# A sulfur carrier subunit and an antibody Fv: mutations in VH and VL, worked through

The target is the molybdopterin synthase sulfur carrier subunit from Ktedonobacterales.

Target sequence: MSDPVKVTATLRLPSTLSAYSGGKSQITVEAATVEQLLDALHKEHPLVWERLCTEQGAIREHVRIFVNNQLISGDEGLKTVLQPGQEVIVLPTTFNV

Starting antibody Fv, with residues numbered sequentially along each chain: VH: QVQLQESGPGLVKPSETLSLTCAVSGHAIDPQYVWGWIRQPPGRGLEWIGSIQASGRTYTNPSLKSRATISVDTSKNQFSLKLNSVTAADTAVYYCARIMLKGIAIDYWGQGTLVTVSS VL: DIQLTQSPSFLSASVGDRVTIICRASQGILESLAWYQQKPGKAPKLLIYAADILQSGVPSRFSGSGSGTEFTLTISSLQPEDFATYYCQQAYNNRLTFGQGTKVEIK

Here is the predicted structure of the unmutated complex.
């Protein structure tokens, strides 16, 4: 398999994270996968990253990440390939679905 | 185009069972959405009755839990509501709904069907 | 059990007015709040989900804000088609709860 091509991805943040993004509701990064997006976020916006991920790099239990309408879960979710124009949305949750 | 359509009797006698089916078209009943029943008595607000996942797992409004049963038939792309022992207080417009996991909000509603409970 | 209270229950406004509707939750619900518009004889229509995300196809004059226990729906310049009843809805606890509604009428 060839490596996925990086795209410009838009990450939409909930208002509860605006203090950690310098007041921005959206962040753009270059990434090919959700994992690469989180890696880029770690480098460029470490305070946001710390609210989304554990120190081991796993998505926190109370955080949901959506690529369009798809909920990202587990290690397979991190490998999700991003397409141009896809919206990545972060939402908090205590909901078991 | 996703569409939800309620069907069932519009008149139900007191003490009997209200039974409705929602036919879903344009999208399969699948695990990425939750499927719900909402009702609205004439001139009043909205009340959630319950929801079901494609797996058959249900969530029901505690005020109706003893009387309401929600089921799904994925092979027919339908889900259903039964409400036992109805009274005049159950007279309402009944809506079926598709609920997004993203934000847990209803992005598609059926057109609604009035069910009247009367002798 | 989570209760939602809308303020006001009724308002009278003119075309062009800025309209603000408040929804208060009896306990914290993070950003798990949606707003719906309902016209007489019609099913509700989703406007805003996750407190501040505009549903596709909804005019940009609608906006939402808030988190925790207090949420606001704003219509920046009221249009004739915006006279309707508005409902907030939460789903934080695997249940859906609606506010009592706010009826917006023409002055």
């Amino acid at each position: 398999m060839s490596d996925p091509v990086k795209v410009t991805a838009t990450l939409r943040l909930p208002s509860t994270l605006s203090a950690y993004s310098g007041g921005k509701s959206q962040i753009t990064v270059e990434a090919a996968t959700v994992e690469q997006l989180l890696d880029a976020l770690h480098k460029e916006h470490p305070l946001v990253w710390e609210r989304l991920c554990t120190e081991q790099g796993a998505i926190r239990e109370h955080v949901r990440i959506f690529v369009n309408n798809q909920l990202i879960s587990g290690d397979e979710g991190l490998k999700t390939v991003l397409q141009p124009g896809q919206e990545v949305i972060v939402l908090p949750t205590t909901f078991n679905v | 185009q996703v569409q939800l359509q309620e069907s069932g009797p519009g008149l139900v006698k007191p003490s009997e069972t209200l039974s409705l089916t929602c036919a879903v078209s344009g999208h399969a009943i699948d695990p990425q959405y939750v499927w719900g029943w909402i009702r609205q008595p004439p001139g009043r607000g909205l009340e959630w009755i319950g929801s079901i996942q494609a797996s058959g797992r249900t969530y029901t409004n505690p005020s109706l839990k003893s009387r309401a049963t929600i089921s799904v038939d994925t092979s027919k792309n339908q889900f259903s509501l039964k409400l036992n022992s109805v009274t005049a207080a159950d007279t309402a417009v009944y809506y079926c709904a598709r609920i997004m996991l993203k934000g847990i909000a209803i992005d598609y509603w059926g057109q609604g069907t009035l069910v009247t409970v009367s002798s | 059990d989570i209760q939602l209270t809308q303020s006001p229950s009724f308002l009278s406004a003119s075309v062009g007015d800025r309209v603000t509707i408040i929804c208060r939750a009896s306990q914290g619900i993070l950003e798990s709040l949606a707003w719906y518009q309902q016209k007489p004889g019609k099913a509700p229509k989703l406007l805003i989900y996750a407190a501040d995300i505009l549903q596709s196809g909804v005019p940009s004059r609608f906006s939402g804000s808030g988190s925790g226990t207090e949420f606001t729906l704003t219509i920046s310049s009221l249009q004739p088609e915006d006279f309707a009843t508005y409902y907030c809805q939460q789903a934080y606890n695997n249940r859906l709860t609606f506010g009592q509604g706010t009826k917006v009428e023409i002055k």

Structures and outcomes alike are computed here; none of the binding effects described has been measured.

## CDR-H3 and the light-chain loops

What happens when VH I104→N in CDR-H3 is combined with VL I53→D in CDR-L2?

The pair is a far poorer predicted binder than the starting design, which remains the incumbent. There, VH I104 packs against the target's F95, and VL I53 lies against R12 and I89. With both mutations the model settles on no trustworthy placement, so no new contacts can be read. A likely reason is that each mutation puts a polar or charged group where a greasy side chain met a hydrophobic neighbor. The trial cannot say which matters more.

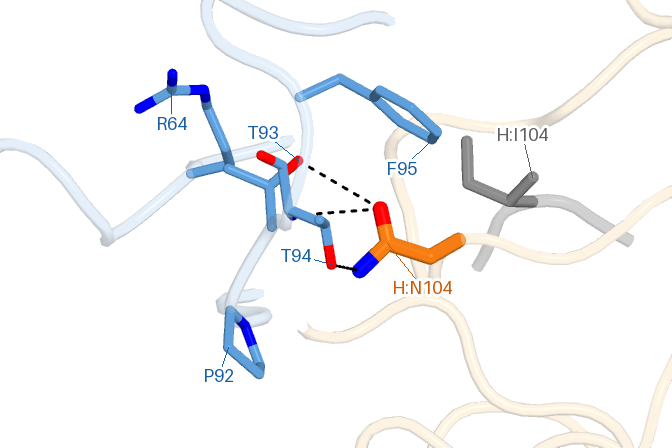
Close-up of VH I104→N, with the old side chain in gray, the new one in orange and target residues R64, P92, T93, T94 and F95 in blue. Here and below, any dashes link polar atoms that lie close in one sampled model; the text follows the consensus of the predictions, so the two can differ.

How does the incumbent respond to VL A50→F in CDR-L2 plus VL Y92→S in CDR-L3?

It becomes a poorer predicted binder, and the incumbent stays. The small A50 had packed on the target's L91, while the aromatic ring of Y92 rested on T94. Neither contact can be followed into the variant, whose pose is uncertain. Perhaps F50 is too large for its place, or S92 too small to cover T94; the mutations came together, so the blame cannot be divided.

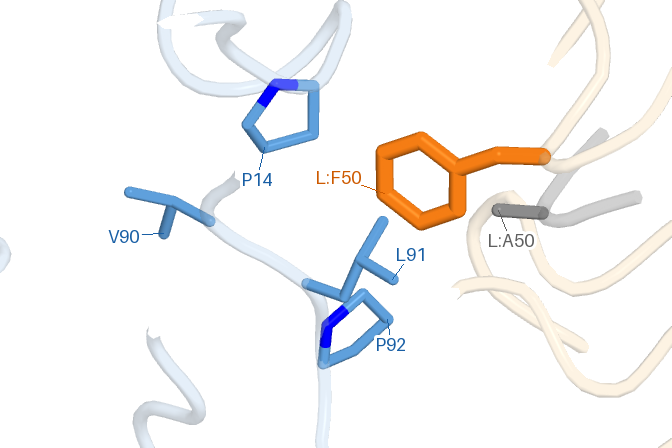
Close-up of VL A50→F with target residues P14, V90, L91 and P92.

Does VL E31→D, a side chain one carbon shorter in CDR-L1, change the prediction?

Hardly: the variant is about as good a predicted binder as the incumbent, which is kept. E31 packs on the target's P14, S15 and T16, and its side chain hydrogen-bonds to S15 and to the backbone of both S15 and T16. D31 keeps P14 and the bonds to S15 but no longer reaches T16. Elsewhere, the VH K102 side chain loses its bonds to N68 and N69, VL A50 leaves L91, and the backbones of VH Q32, L101 and K102 all bond to N69. The retained negative charge probably helps to keep the two designs level.

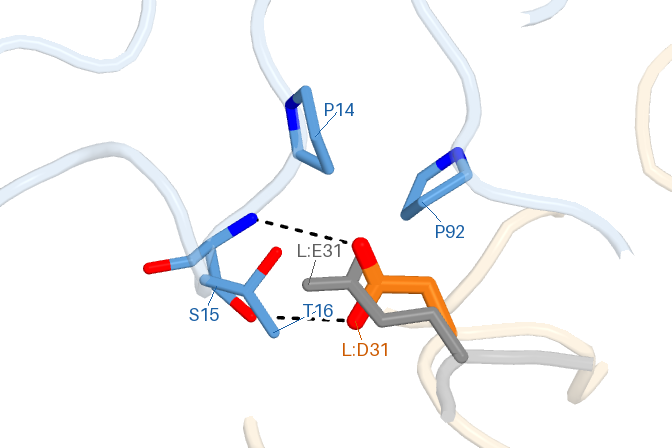
Close-up of VL E31→D with target residues P14, S15, T16 and P92.

## CDR-H3 against F66 and F95

Can a large aromatic ring replace a flexible charged chain in CDR-H3, through VH K102→W?

This single mutation gives a far poorer predicted binder, so the incumbent is unchanged. K102 does two jobs: its chain packs on the target's F66, and it hydrogen-bonds to N69 and to the backbone of N68. The tryptophan variant has no reliable pose. Tryptophan could in principle stack on F66, but it is much bulkier and lacks lysine's charged amine, which plausibly costs more than the ring can repay.

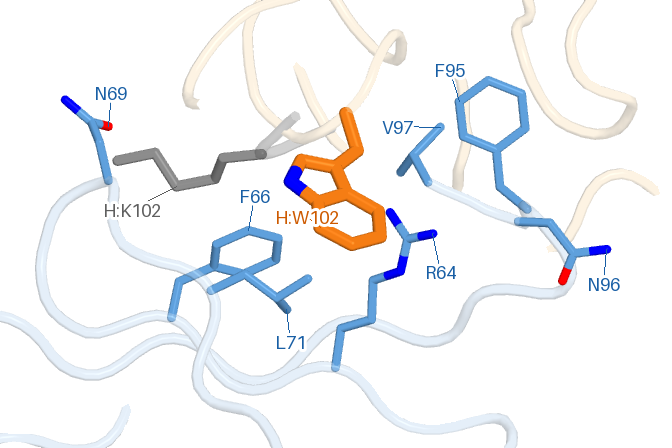
Close-up of VH K102→W, the variant laid onto the earlier design's pose, with target residues R64, F66, N69, L71, F95, N96 and V97.

What does VH Q53→S in CDR-H2 do together with VH I104→G in CDR-H3?

The double mutant is a better predicted binder and becomes the incumbent. Residue 53 only grazes the target's V97, before and after. At 104 the isoleucine's packing on F95 is gone, and glycine makes just a light touch on T94. In exchange, VH V34 now packs on F95, and VH R57 packs on N96 and hydrogen-bonds to its backbone. Removing the isoleucine's bulk may allow this new arrangement, though the two mutations were not tested apart.

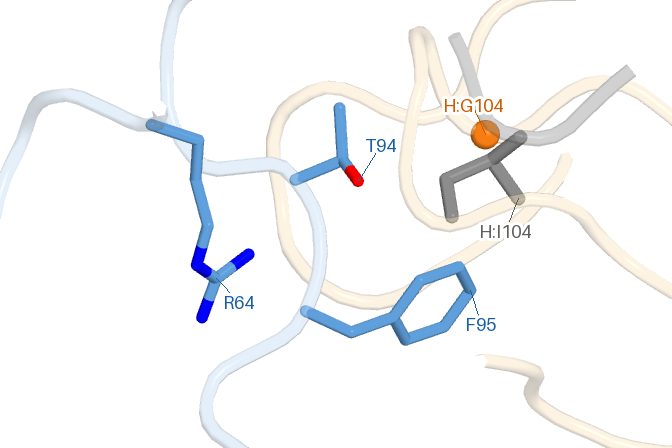
Close-up of VH I104→G with target residues R64, T94 and F95.

## The loops around L71 and T94

Is there room for a slightly larger polar residue in CDR-L1, with VL S32→N?

The asparagine makes a poorer predicted binder, and the incumbent holds. S32 has only a glancing contact with the target's T94. N32 grazes P92 and T93 as well, so it touches slightly more of the target, not less. The contacts do not explain the drop.

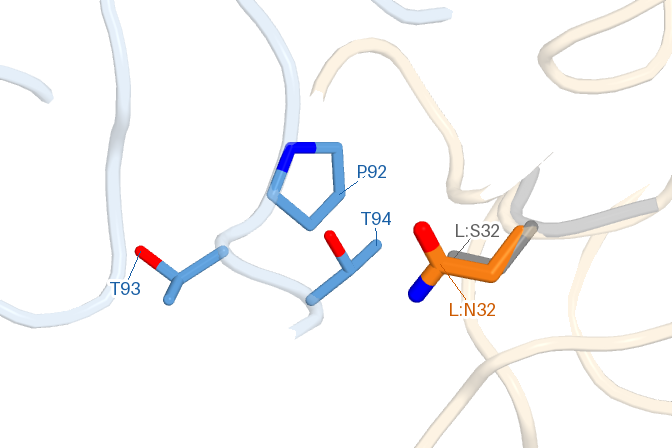
Close-up of VL S32→N with target residues P92, T93 and T94.

What if CDR-H3 gains a charged side chain through VH G103→D?

A far poorer predicted binder results, and the mutation is not carried forward. G103 sits lightly against the target's L91 and T94. With aspartate there, the model finds no dependable pose. Glycine has no side chain, so a likely cause is that D103 brings unwanted bulk, and perhaps unwanted charge, into a close-fitting spot.

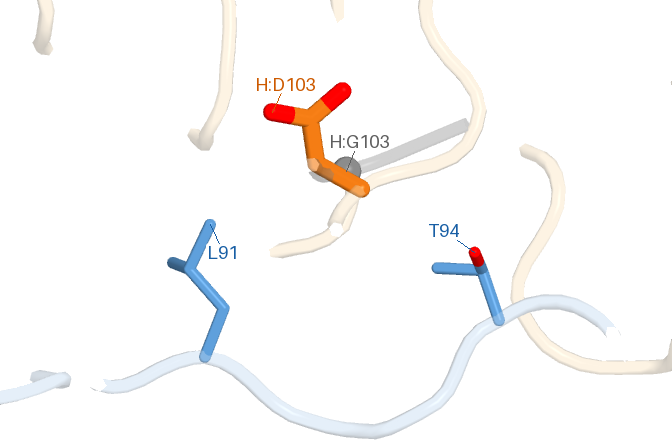
Close-up of VH G103→D, the variant laid onto the earlier design's pose, with target residues L91 and T94.

How does a positive charge fare in CDR-H1, with VH Q32→K?

It yields a poorer predicted binder than the incumbent, which stays in place. The Q32 side chain hydrogen-bonds to the backbone of the target's L71; K32 makes no lasting contact with the target. One plausible reading is that lysine's longer, charged chain simply suits this spot less well.

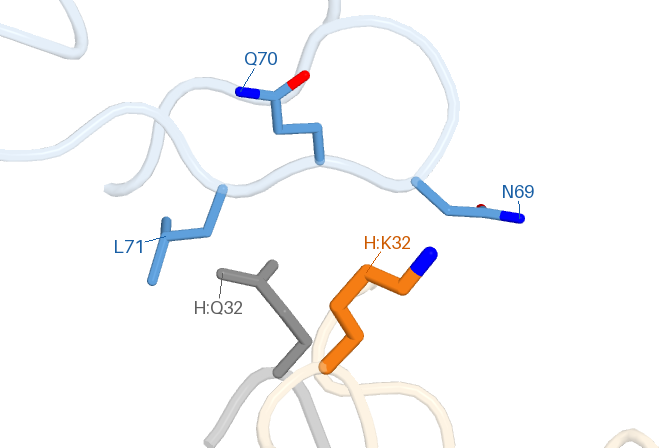
Close-up of VH Q32→K with target residues N69, Q70 and L71.

What follows from VH Y59→L in CDR-H2, VH G104→A in CDR-H3 and VL N94→V in CDR-L3, all at once?

Together they make a far poorer predicted binder, and the incumbent survives. Y59 packs on the target's F95 and hydrogen-bonds to the backbone of N96. VL N94 also packs on F95, and it bonds to N96 through its side chain and to T94 backbone to backbone. G104 merely brushes T94. No pose of the triple mutant can be trusted. Leucine and valine cannot make the side-chain hydrogen bonds of the residues they replace, which may contribute, but no single mutation can be blamed.

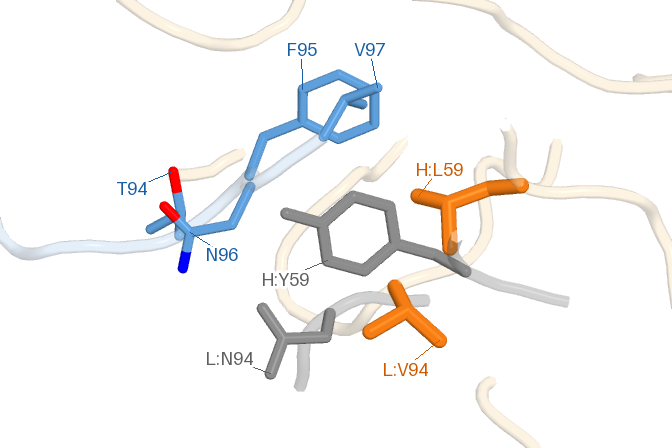
Close-up of VL N94→V and VH Y59→L with target residues T94, F95, N96 and V97.

Does VH G103→L, an uncharged side chain at the CDR-H3 glycine, behave differently from aspartate?

No, it too is a far poorer predicted binder, and the glycine is retained. Leucine might have been expected to suit the target's L91, which G103 touches only lightly along with T94. Yet the model again reaches no convincing pose. Since a charged and a greasy side chain both do badly here, size is the simpler suspect.

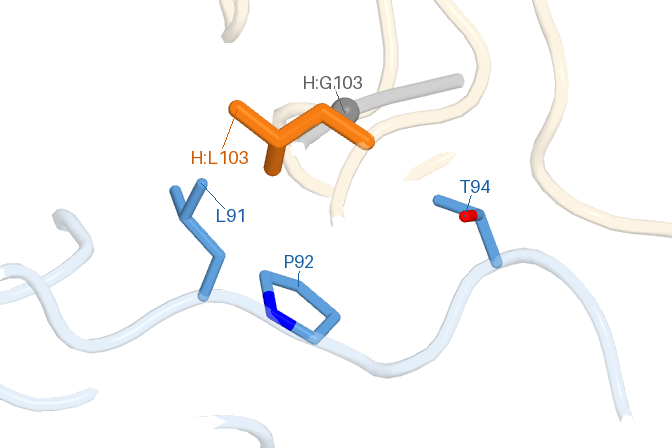
Close-up of VH G103→L, the variant laid onto the earlier design's pose, with target residues L91, P92 and T94.

## CDR-L1, CDR-H1 and the F95–N96 stretch

What is the combined effect of VH L101→I in CDR-H3, VL E31→Y in CDR-L1 and VL L96→F in CDR-L3?

The triple mutant is a far poorer predicted binder, leaving the incumbent as it was. L101 packs on the target's F66 and V97 and bonds to T94 through its own backbone. E31 packs on P14 and S15 and hydrogen-bonds to S15, while L96 lies on F95. The variant's pose is too uncertain to show what replaces these contacts. Tyrosine's loss of the negative charge beside S15 is one possible cause among three.

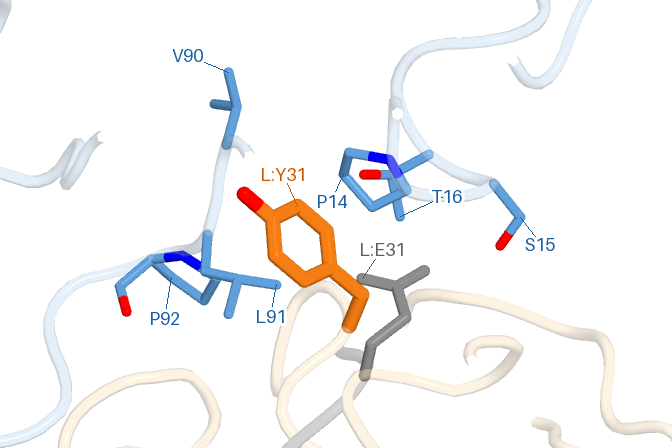
Close-up of VL E31→Y with target residues P14, S15, T16, V90, L91 and P92.

And if CDR-H1 takes a shorter, neutral amide, VH Q32→N?

Now the result is a better predicted binder, and N32 enters the incumbent. The hydrogen bond from Q32 to the backbone of the target's L71 disappears, leaving a slight touch on L71, and VL E31 no longer packs on S15. Fewer contacts, then, accompany a better prediction. Lysine lost the same bond and did worse, so the bond alone does not decide this position; a compact, uncharged side chain may fit better. The listed contacts do not show why.

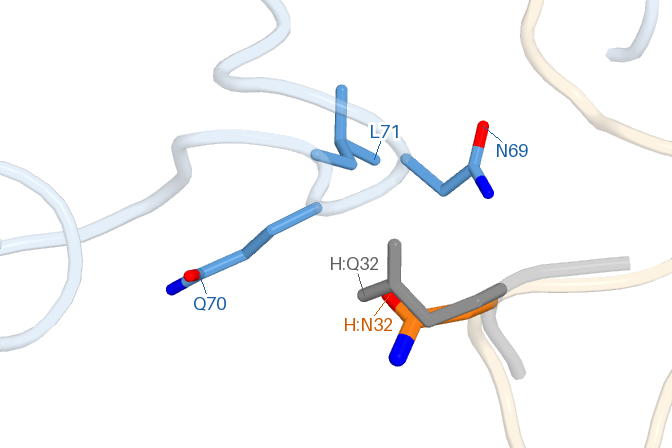
Close-up of VH Q32→N with target residues N69, Q70 and L71.

What do VH R57→Y in CDR-H2 and VL N94→M in CDR-L3 do as a pair?

They produce a far poorer predicted binder, and neither is kept. Both residues meet the target's N96: R57 packs on it and hydrogen-bonds to its backbone, and the N94 side chain bonds to that backbone too. N94 also packs on F95 and shares a backbone hydrogen bond with T94. The variant has no trustworthy pose. Methionine cannot replace asparagine's side-chain hydrogen bond, a possible factor, but the role of R57→Y is not separable.

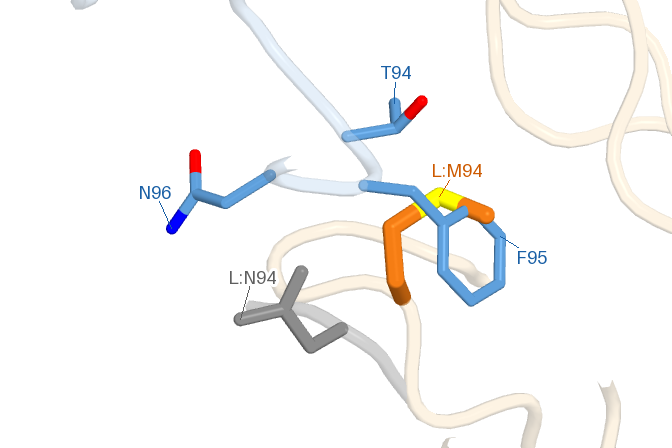
Close-up of VL N94→M, the variant laid onto the earlier design's pose, with target residues T94, F95 and N96.

How do VH G103→V and VH G104→T, neighbors in CDR-H3, fare alongside VL N94→T in CDR-L3?

As a far poorer predicted binder; the incumbent is untouched. The two glycines lie lightly against the target, G103 at L91 and T94, G104 at T94 alone. N94 has the fuller set of contacts, with T94, F95 and N96. Again no pose is reliable. Two branched side chains in place of adjacent glycines probably crowd the loop, in keeping with the single mutations at 103, though N94→T may share the fault.

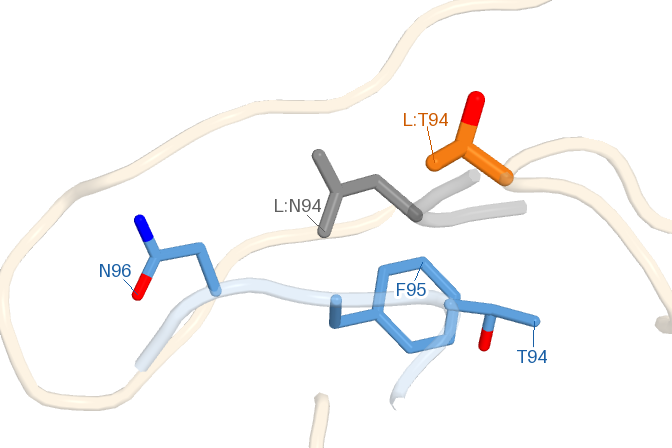
Close-up of VL N94→T with target residues T94, F95 and N96.

## F66, P92 and the R12 side

Can CDR-H3 accept VH L101→Y while CDR-L1 takes VL L30→E?

The combination is a far poorer predicted binder, and both leucines remain. L101 packs on the target's F66 and V97, with a backbone hydrogen bond to T94; L30 packs on P92. These contacts cannot be traced in the variant, which lacks a confident placement. Glutamate puts a charge against hydrophobic P92, a plausible cost, but tyrosine's extra size could matter as much.

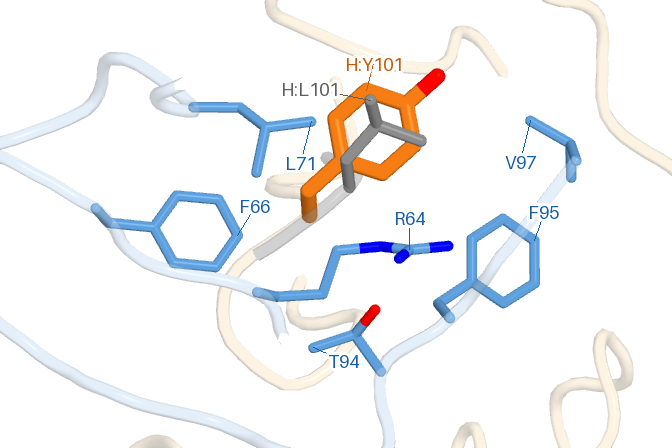
Close-up of VH L101→Y with target residues R64, F66, L71, T94, F95 and V97.

What if phenylalanine fills two VH positions, V34→F in CDR-H1 and L101→F in CDR-H3, with VL E31→T in CDR-L1?

That trio is a far poorer predicted binder, so the incumbent continues. V34 packs on the target's F95, L101 on F66 and V97, and E31 packs on P14 and hydrogen-bonds to S15. The model offers no dependable pose for the variant. The rings may be too large for places held by valine and leucine, and threonine lacks glutamate's charge and reach; the trial cannot rank these causes.

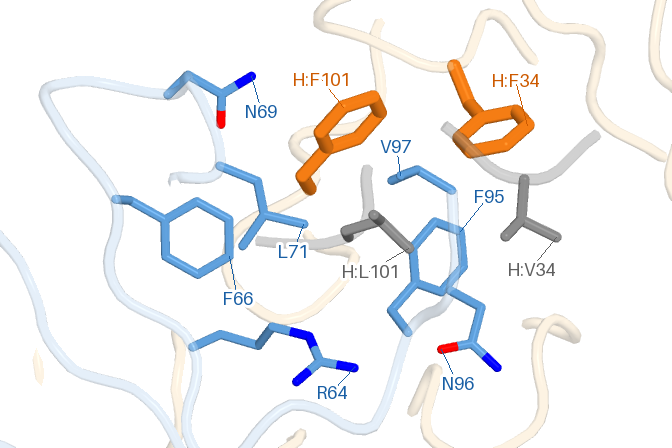
Close-up of VH L101→F and VH V34→F with target residues R64, F66, N69, L71, F95, N96 and V97.

What comes of VH S53→T in CDR-H2, VL D52→G in CDR-L2 and VL N94→S in CDR-L3?

The triple mutant is a far better predicted binder and replaces the incumbent. On paper it gives up a good deal: D52's salt bridge with the target's R12 fades to a light touch, S94 only skims F95, N96 and V97, and T53 has no steady contact. VH R57 also leaves N96, and VH Y59 leaves F95. In return, VH Y33 packs on and hydrogen-bonds to N69, and VH V34 adds packing on V97. Smaller side chains at VL 52 and 94 may permit this shift, but the contacts do not fully explain so large a gain, and the three mutations are not separated.

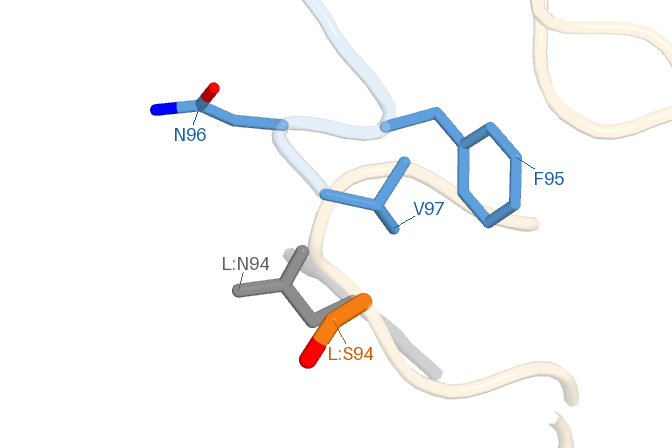
Close-up of VL N94→S, the old binder laid onto the new pose, with target residues F95, N96 and V97.

## What this target wants from a binder

The overall best is this last incumbent, a far better predicted binder than the starting design. It carries VH Q32→N, Q53→T and I104→G, and VL D52→G and N94→S.

Final design: VH: QVQLQESGPGLVKPSETLSLTCAVSGHAIDPNYVWGWIRQPPGRGLEWIGSITASGRTYTNPSLKSRATISVDTSKNQFSLKLNSVTAADTAVYYCARIMLKGGAIDYWGQGTLVTVSS VL: DIQLTQSPSFLSASVGDRVTIICRASQGILESLAWYQQKPGKAPKLLIYAAGILQSGVPSRFSGSGSGTEFTLTISSLQPEDFATYYCQQAYNSRLTFGQGTKVEIK

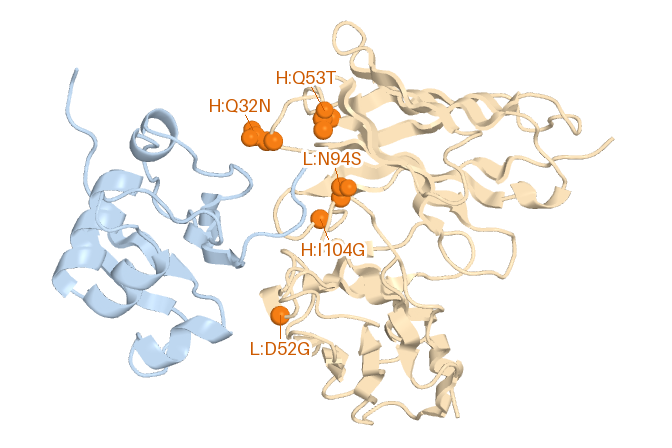
The whole final complex, with the target in pale blue, the binder in pale orange and the side chains that differ from the start as orange spheres.

In its modelled interface, CDR-H3 supplies much of the grip. The predictions favor lysine at VH 102, where it packs on the target's F66, N69 and L91 and hydrogen-bonds to N68 and N69; tryptophan alone spoils the prediction. They favor leucine at VH 101, against F66, L71 and F95, although isoleucine, tyrosine and phenylalanine were tried only in company. Glycine at VH 103 is well supported, since aspartate and leucine each fail singly. Glycine at 104 appears in the better designs, but always through combined mutations.

In CDR-H1, a short neutral asparagine at 32 is favored over glutamine or lysine. Tyrosine at 33 reaches N69, and valine at 34 covers F95 and V97.

On the VL side, the predictions favor an acid at 31 near S15, with glutamate and aspartate about equal, and serine rather than asparagine at 32. Hydrophobic residues at 30 and 53 face P92 and I89, small A50 meets L91, and Y92 packs on T94; changes at these four were tested only in pairs. Serine at 94 and glycine at 52 belong to the best design, so the salt bridge to R12 seems dispensable, but their separate worth is unknown.

The things to avoid, on these predictions, are side chains at VH 103, bulk at VH 102 and a positive charge at VH 32. More tentatively, charge against the hydrophobic patches looks unwise. Counting contacts is a poor guide by itself: both N32 and the final triple mutant give up contacts and still come out ahead.